Researcher: An arginine, with its long, positively charged side chain, stands out in the helical site on our target, a DUF3574 domain-containing protein from Alphaproteobacteria. The target sequence is: MTTAGTSSSRPIRAWRGRFLTLLALLGGLATQPGLAWATDTALPTPPAQCMGLQAEPQLEITLMFGMRRPNDGRRINRHEWNAFMREVVTPRFPAGLTVLRGDGQWQNRTSGQIGREPSRIVWIVTPPAPDLQTRLETIRQTYRTRFAQQSVGLVVTASCAAF

The starting binder is a nanobody, numbered sequentially along its chain: QVQLVESGGGLVQVGGSLRLSCVVSGSVSSLGLIGWYRQAPGKRREMVADININGDAAYAGSVKGRFTISRDNAKKTSYLQMNNVKPEDTGVYYCRLLDKGSYWGQGTQVTVSS

Modelled complex:
Amino acid sequence: MTTAGTSSSRPIRAWRGRFLTLLALLGGLATQPGLAWATDTALPTPPAQCMGLQAEPQLEITLMFGMRRPNDGRRINRHEWNAFMREVVTPRFPAGLTVLRGDGQWQNRTSGQIGREPSRIVWIVTPPAPDLQTRLETIRQTYRTRFAQQSVGLVVTASCAAF
Amino acid sequence: QVQLVESGGGLVQVGGSLRLSCVVSGSVSSLGLIGWYRQAPGKRREMVADININGDAAYAGSVKGRFTISRDNAKKTSYLQMNNVKPEDTGVYYCRLLDKGSYWGQGTQVTVSS
């Protein structure tokens, strides 16, 4: 038992355990203000110089979704994706968005092998809003739960946009 | 097998209140995003409100300030409190769970009489 549990294989979480020297996570654990999105104002401030471009300060949001389930490699099919868009994403961003198809590539940190999977990118340009962080987190949480994903990528950039 | 059962529908006068309940039974992994939808005669089904795992709610503009969604994860239940109801709130109200699977209830009728 002992050896099996302590082998280097499992612990991708290990930090909680020993060996942890690692235990207290070295105390570093509680010190992740940037990770927690602790305030409504964590999102970047759009640039103020947009007037010269006849544009408004807005946020450019990119959400990145993997299209394979990690357990068995089965693809998230078009009906499932369309339902997720219709029921979760579109109601939170009804003013507009663009969905792009992509081919994602990922290096496994342990094996060094390159994995590839279909992906979807949801691209949104929108004014800042107090509920924006909650809307984005709901989308990401729901996708992760529905399709057993470990993460949904998110990039937020301050921008000048005109429509 | 996951089942959702709505209750609490019925006849309510304009300006009145009604509370709908949705009980989730069966094996669910996390009791994920719970939503309430409605369908009025001759119209498409529309989202009314939803509530994520953390209890953060979102509302359609037509009901914001009048309806409140909540959830009780221990009882596997969601509630939709409908206050100051209007004739346009008439319809069949459906509960939905978006968890590992996507599940719908069979609906409960709400009729707002003037």
């Amino acid at each position: 038992m002992t050896t099996a549990g302590t082998s280097s294989s499992r612990p991708i979480r290990a930090w909680r355990g020993r060996f942890l020297t690692l235990l207290a996570l070295l105390g570093g654990l509680a010190t992740q203000p940037g990770l927690a999105w602790a305030t409504d104002t964590a999102l970047p401030t759009p640039p103020a110089q947009c007037m010269g471009l006849q544009a408004e300060p807005q946020l450019e949001i990119t959400l990145m979704f993997g299209m394979r389930r990690p357990n068995d490699g089965r693809r998230i099919n078009r009906h499932e994706w369309n339902a997720f868009m219709r029921e979760v994403v579109t109601p939170r961003f009804p003013a507009g968005l663009t969905v792009l198809r992509g081919d994602g590539q990922w290096q496994n940190r342990t094996s060094g092998q390159i994995g590839r999977e279909p992906s979807r990118i949801v691209w949104i340009v929108t004014p800042p809003a107090p509920d924006l962080q909650t809307r984005l987190e709901t989308i990401r949480q729901t996708y992760r739960t529905r399709f057993a994903q470990q993460s949904v990528g998110l990039v937020v950039t301050a921008s000048c946009a005109a429509f | 097998q996951v089942q959702l059962v709505e209750s609490g529908g019925g006849l309510v006068q304009v300006g009145g209140s009604l509370r709908l309940s949705c009980v989730v039974s069966g094996s669910v992994s996390s009791l994920g995003l719970i939503g309430w939808y409605r369908q009025a005669p001759g119209k498409r089904r529309e989202m009314v409100a939803d509530i994520n795992i953390n209890g953060d709610a979102a509302y359609a503009g037509s009901v914001k300030g009048r309806f409140t969604i909540s959830r009780d994860n221990a009882k596997k239940t969601s509630y939709l409190q409908m206050n100051n109801v209007k004739p346009e709130d008439t319809g069949v109200y459906y509960c939905r769970l978006l968890d590992k699977g996507s599940y719908w209830g069979q609906g409960t009728q709400v009729t707002v009489s003037s």

How do the two meet?

Modeller: Every structure and outcome here is a prediction, and none rests on a binding measurement. That arginine, the target's R92, forms a salt bridge with the binder's D50, while the binder's R96 pairs with the target's E87. Binder L33 rests against target V88 and T142, L98 against T142, M47 against P91 and D56 against T134. The binder's N52 hydrogen-bonds to T138, and the backbone of its K100 to R146.

Researcher: Each round is compared with the parent sequence, the best design so far. What does N54→F, in the binder's CDR2, do?

Modeller: It is predicted to destabilize the complex greatly. N54 only grazes the target's Q141, and with phenylalanine no reliable binding arrangement emerges. A large aromatic ring may be a poor fit for this polar edge.

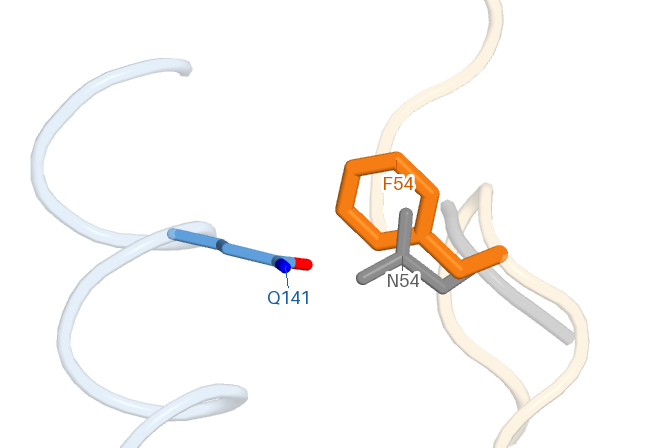
N54→F laid onto the parent's pose near Q141, with the old side chain gray, the new one orange and the target's residues blue. Throughout, dashed lines are the polar contacts of just the one model drawn; the description keeps to bonds found in a majority of the models.

Researcher: And N52→I, in the same loop?

Modeller: A large destabilization is predicted. N52 both nestles against the target's T138 and hydrogen-bonds to it. Isoleucine is similar in size but has no polar group for that bond, which may be why the variant finds no convincing pose.

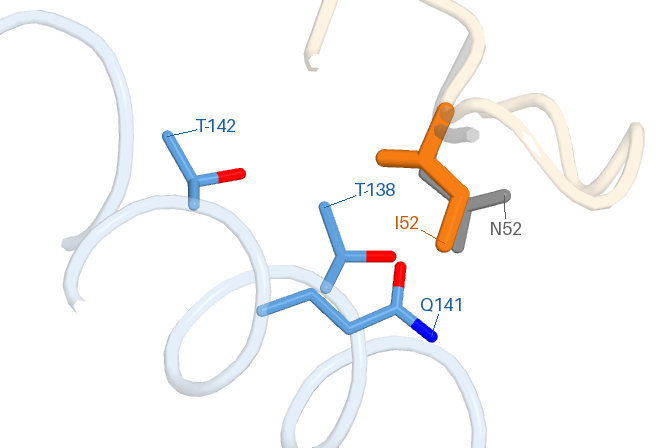
N52→I laid onto the parent's pose, with target T138, Q141 and T142.

Researcher: What about D99→A, in CDR3?

Modeller: That is predicted to stabilize the complex, and it enters the parent sequence. Alanine, like the aspartate, only brushes the target's T145 and R146, but the binder's S102 now leans on R146. The aspartate made no salt bridge with that arginine, so trimming it may let the loop settle at little cost.

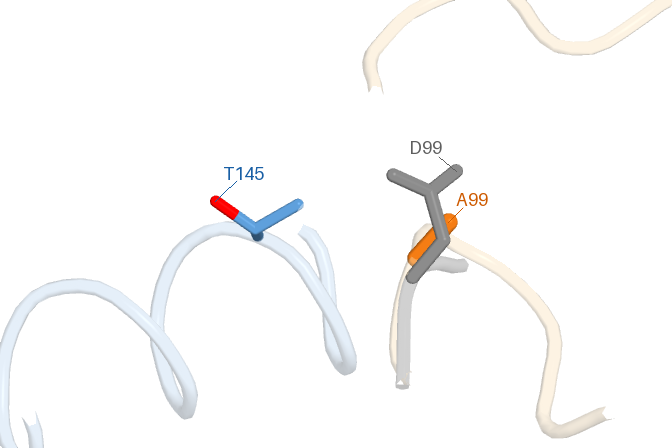
D99→A beside target T145.

Researcher: How does G101→S fare, further along CDR3?

Modeller: The complex is predicted to be less stable. G101 lightly touches the target's R146, whereas serine keeps no lasting contact, and the binder's S102 loses its hold on R146 too. Glycine allows backbone angles that other residues resist, and this loop may use that freedom.

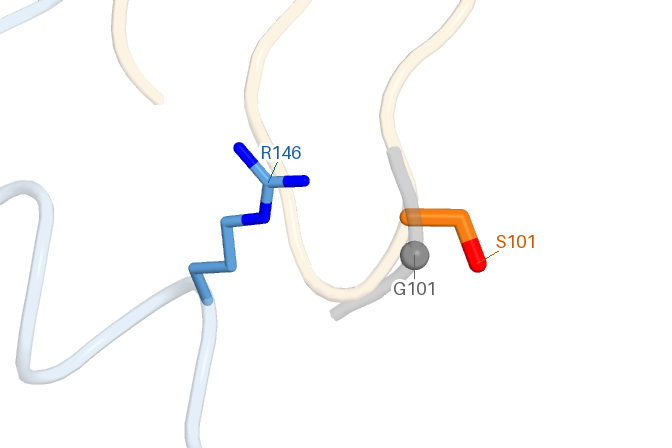
G101→S beside target R146.

Researcher: What happens with A99→L?

Modeller: Leucine is predicted to destabilize the complex severely. Alanine sits at the fringe of the target's T145 and R146, and its replacement leaves the binder without a dependable placement. Since alanine outdoes both aspartate and leucine, small size seems to matter more here than hydrophobicity.

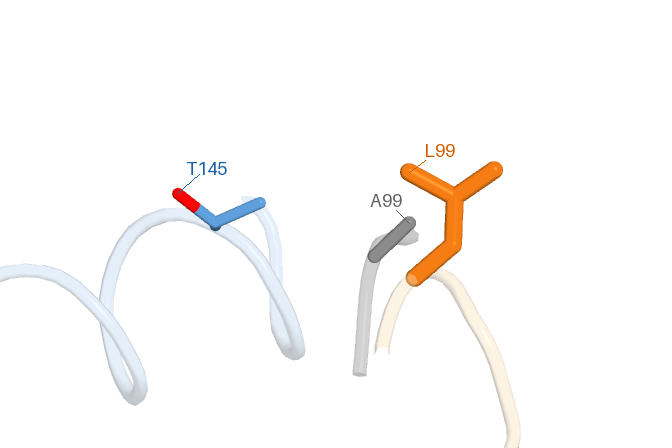
A99→L beside target T145.

Researcher: And L33→I, in CDR1?

Modeller: The prediction is a sharp loss of stability. L33 lies against the target's V88 and T142, while the isoleucine variant cannot be placed with confidence. The two residues are isomers, but isoleucine branches closer to the backbone, so this patch probably selects for shape as well as nonpolar character.

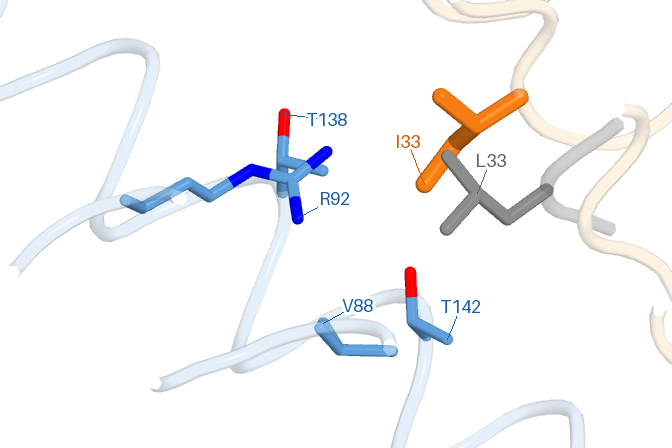
L33→I among target V88, R92, T138 and T142.

Researcher: What does N52→Q give?

Modeller: It is predicted to destabilize the complex markedly. Glutamine keeps the amide with which N52 bonds to the target's T138, yet no trustworthy pose results. Its extra methylene may push that amide out of position. Taken with isoleucine, this suggests that both reach and polarity count.

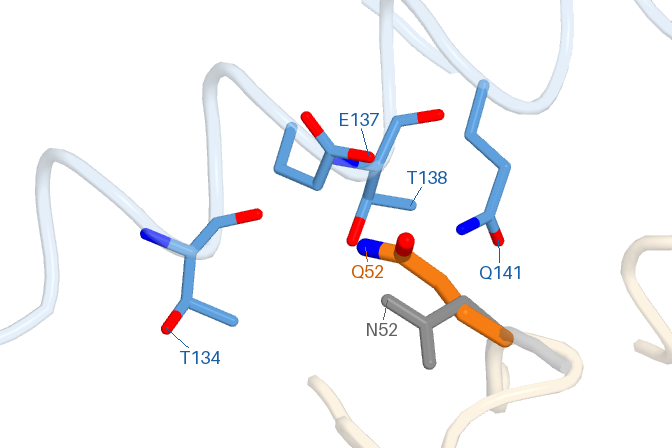
N52→Q laid onto the parent's pose, with target T134, E137, T138 and Q141.

Researcher: How about D56→L, in CDR2?

Modeller: This change is predicted to destabilize the complex. Leucine rests on the target's T134 just as aspartate does, though the binder's S102, on another loop, lets go of R146. The local contacts offer no clear explanation, and making this position nonpolar brings no new partner.

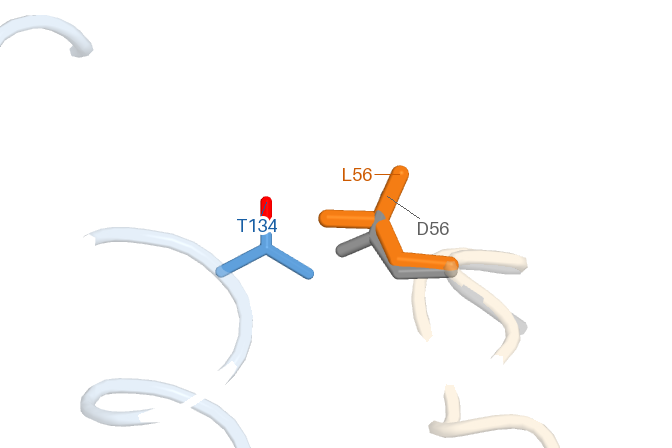
D56→L beside target T134.

Researcher: What comes of N52→K + A99→Q together?

Modeller: Together they are predicted to destabilize the complex heavily. The parent's hydrogen bond to target T138 and light touch on T145 and R146 give way to an uncertain pose. Both side chains grow at positions that have already fared badly with larger residues, so either could be responsible.

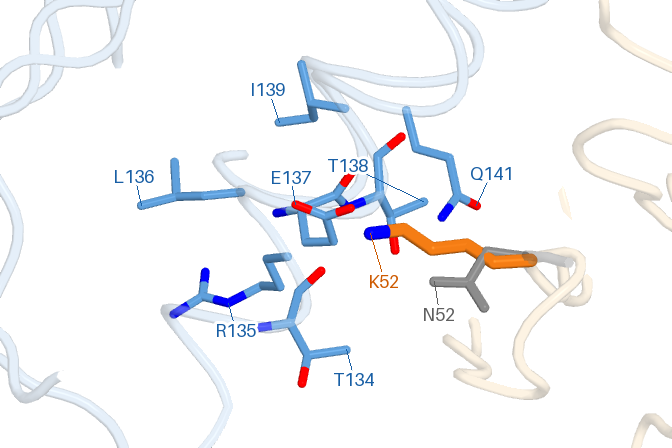
N52→K laid onto the parent's pose, with target residues including T134, E137, T138 and Q141.

Researcher: And L98→V, in CDR3?

Modeller: A steep drop in stability is predicted. L98 presses against the target's T142, and with valine the binder has no well-defined seat. Valine is also nonpolar, but it is shorter and branches earlier, so it may fail to reach the threonine.

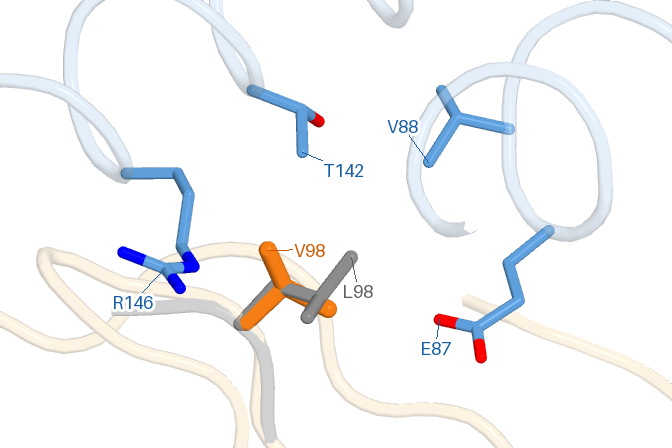
L98→V laid onto the parent's pose, with target E87, V88, T142 and R146.

Researcher: What do D56→E + L98→M do?

Modeller: The pair is predicted to destabilize the complex greatly. D56 meets the target's T134 and L98 meets T142, but the variant yields no credible arrangement. Glutamate keeps the charge and methionine the hydrophobicity, which hints at a problem of shape, although their effects cannot be separated.

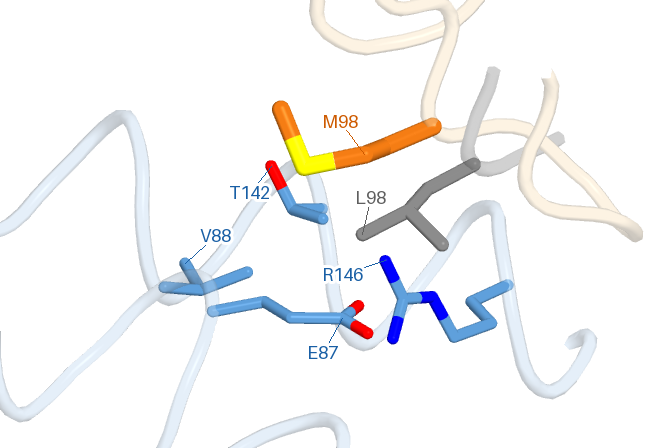
L98→M among target E87, V88, T142 and R146.

Researcher: How does L31→Q, in CDR1, turn out?

Modeller: It leaves the predicted complex far less stable. L31 only skims the target's T145, so that contact hardly explains why glutamine leaves the pose in doubt. The leucine may instead support the shape of its own loop, which also carries L33.

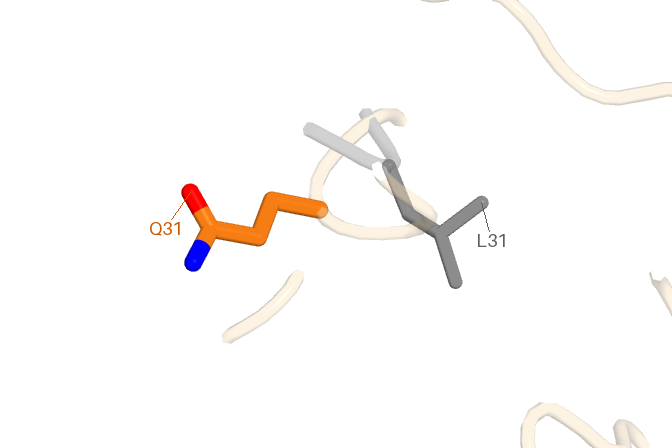
L31→Q, with no target residue close enough to be drawn.

Researcher: What about S30→N + K100→S, in CDR1 and CDR3?

Modeller: These are predicted to stabilize the complex, and both join A99 in the parent sequence. N30 grazes the target's T145 as serine did. S100 merely brushes T145 and R146, giving up the backbone hydrogen bond of K100, and the binder's S102 also leaves R146. The contacts therefore don't account for the gain. Removing a positive charge near an arginine could help, but neither change can be credited alone.

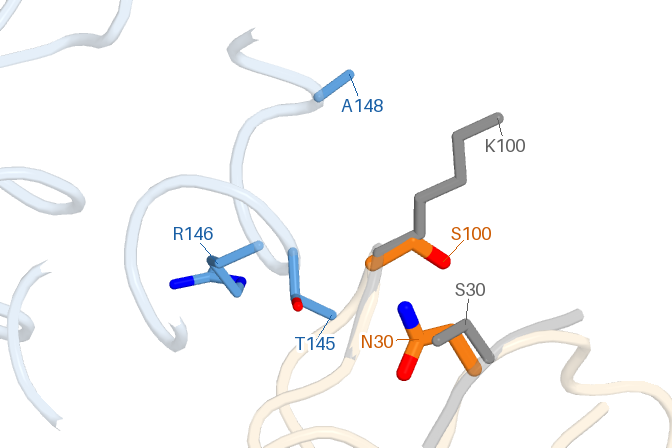
S30→N + K100→S, with target T145, R146 and A148.

Researcher: And R96→K + L98→G, both in CDR3?

Modeller: A major destabilization is predicted. In the parent, R96 forms the salt bridge with target E87 and L98 covers T142, whereas the variant has no reliable pose. Lysine retains the charge without arginine's broad guanidinium group, and glycine removes the packing side chain altogether. Either loss might be enough.

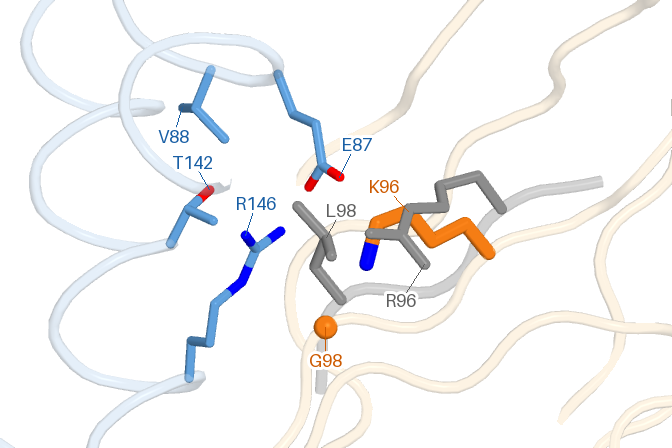
R96→K + L98→G, with target E87, V88, T142 and R146.

Researcher: What follows from L33→V + L98→P?

Modeller: The combination is predicted to destabilize the complex, and the binder adopts a different pose. In the parent, L33 lies on target V88, T138 and T142, and L98 shares T142. Both V33 and P98 sit against R146 instead. This suggests that the leucines help set the binder's position on the helices, though their separate roles remain unresolved.

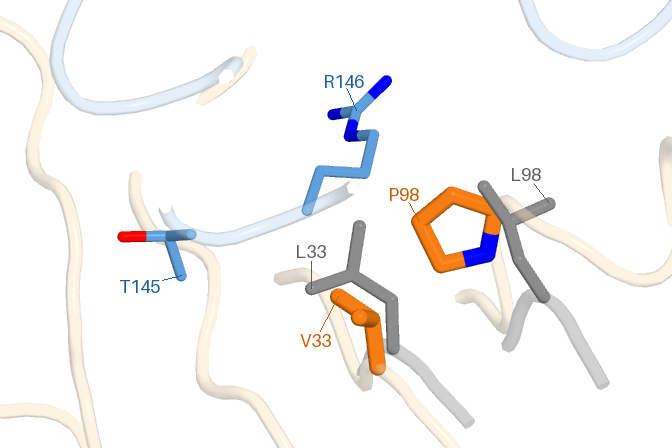
L33→V + L98→P, with the parent binder laid onto the new pose near target T145 and R146.

Researcher: How does S100→Q fare?

Modeller: Glutamine is predicted to destabilize the complex substantially. Where serine only skirts the target's T145 and R146, Q100 restores the backbone hydrogen bond to R146 seen with lysine. That bond is evidently no guarantee of a better design, and the contacts leave the size of the loss unexplained.

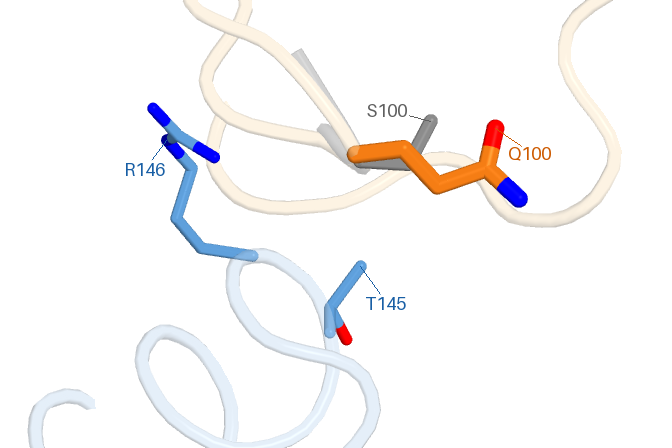
S100→Q beside target T145 and R146.

Researcher: Which design comes out best overall?

Modeller: The one carrying S30→N + D99→A + K100→S. It is predicted to form a far more stable complex than the starting nanobody, with moderate confidence in the modelled interface. Its sequence is: QVQLVESGGGLVQVGGSLRLSCVVSGSVSNLGLIGWYRQAPGKRREMVADININGDAAYAGSVKGRFTISRDNAKKTSYLQMNNVKPEDTGVYYCRLLASGSYWGQGTQVTVSS

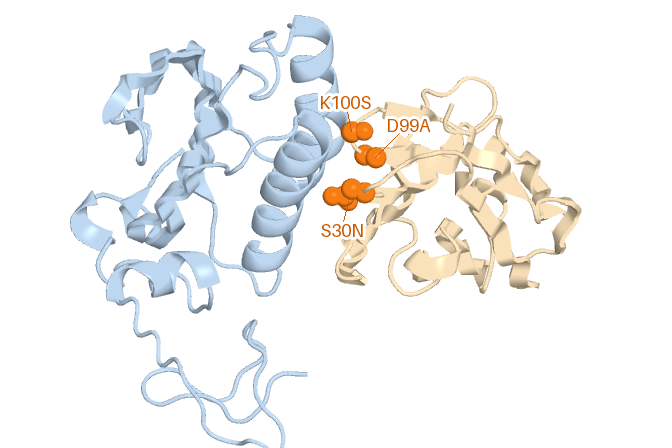
The whole final complex, with the target pale blue, the binder pale orange and the side chains that differ from the start as orange spheres.

Researcher: So what does this target want from a binder?

Modeller: The predictions favor leucines at binder positions 33 and 98, covering the target's V88, T138 and T142, and a short amide, N52, hydrogen-bonded to T138. Binder D56 rests on T134. Opposite charges complete the modelled interface, with binder D50 against R92 and binder R96 against E87, although D50 is never varied and R96 only as part of a pair.

The gains come at the rim, near the target's T145 and R146. There the predictions favor a small alanine at binder position 99, glycine at 101, and serine at 100 in company with N30. They also favor keeping the binder's L31 and N54, despite their faint contacts. They argue against reshaping the central leucines, making position 52 longer or nonpolar, adding bulk at 99, and choosing a residue at 100 merely because it yields a hydrogen bond to R146.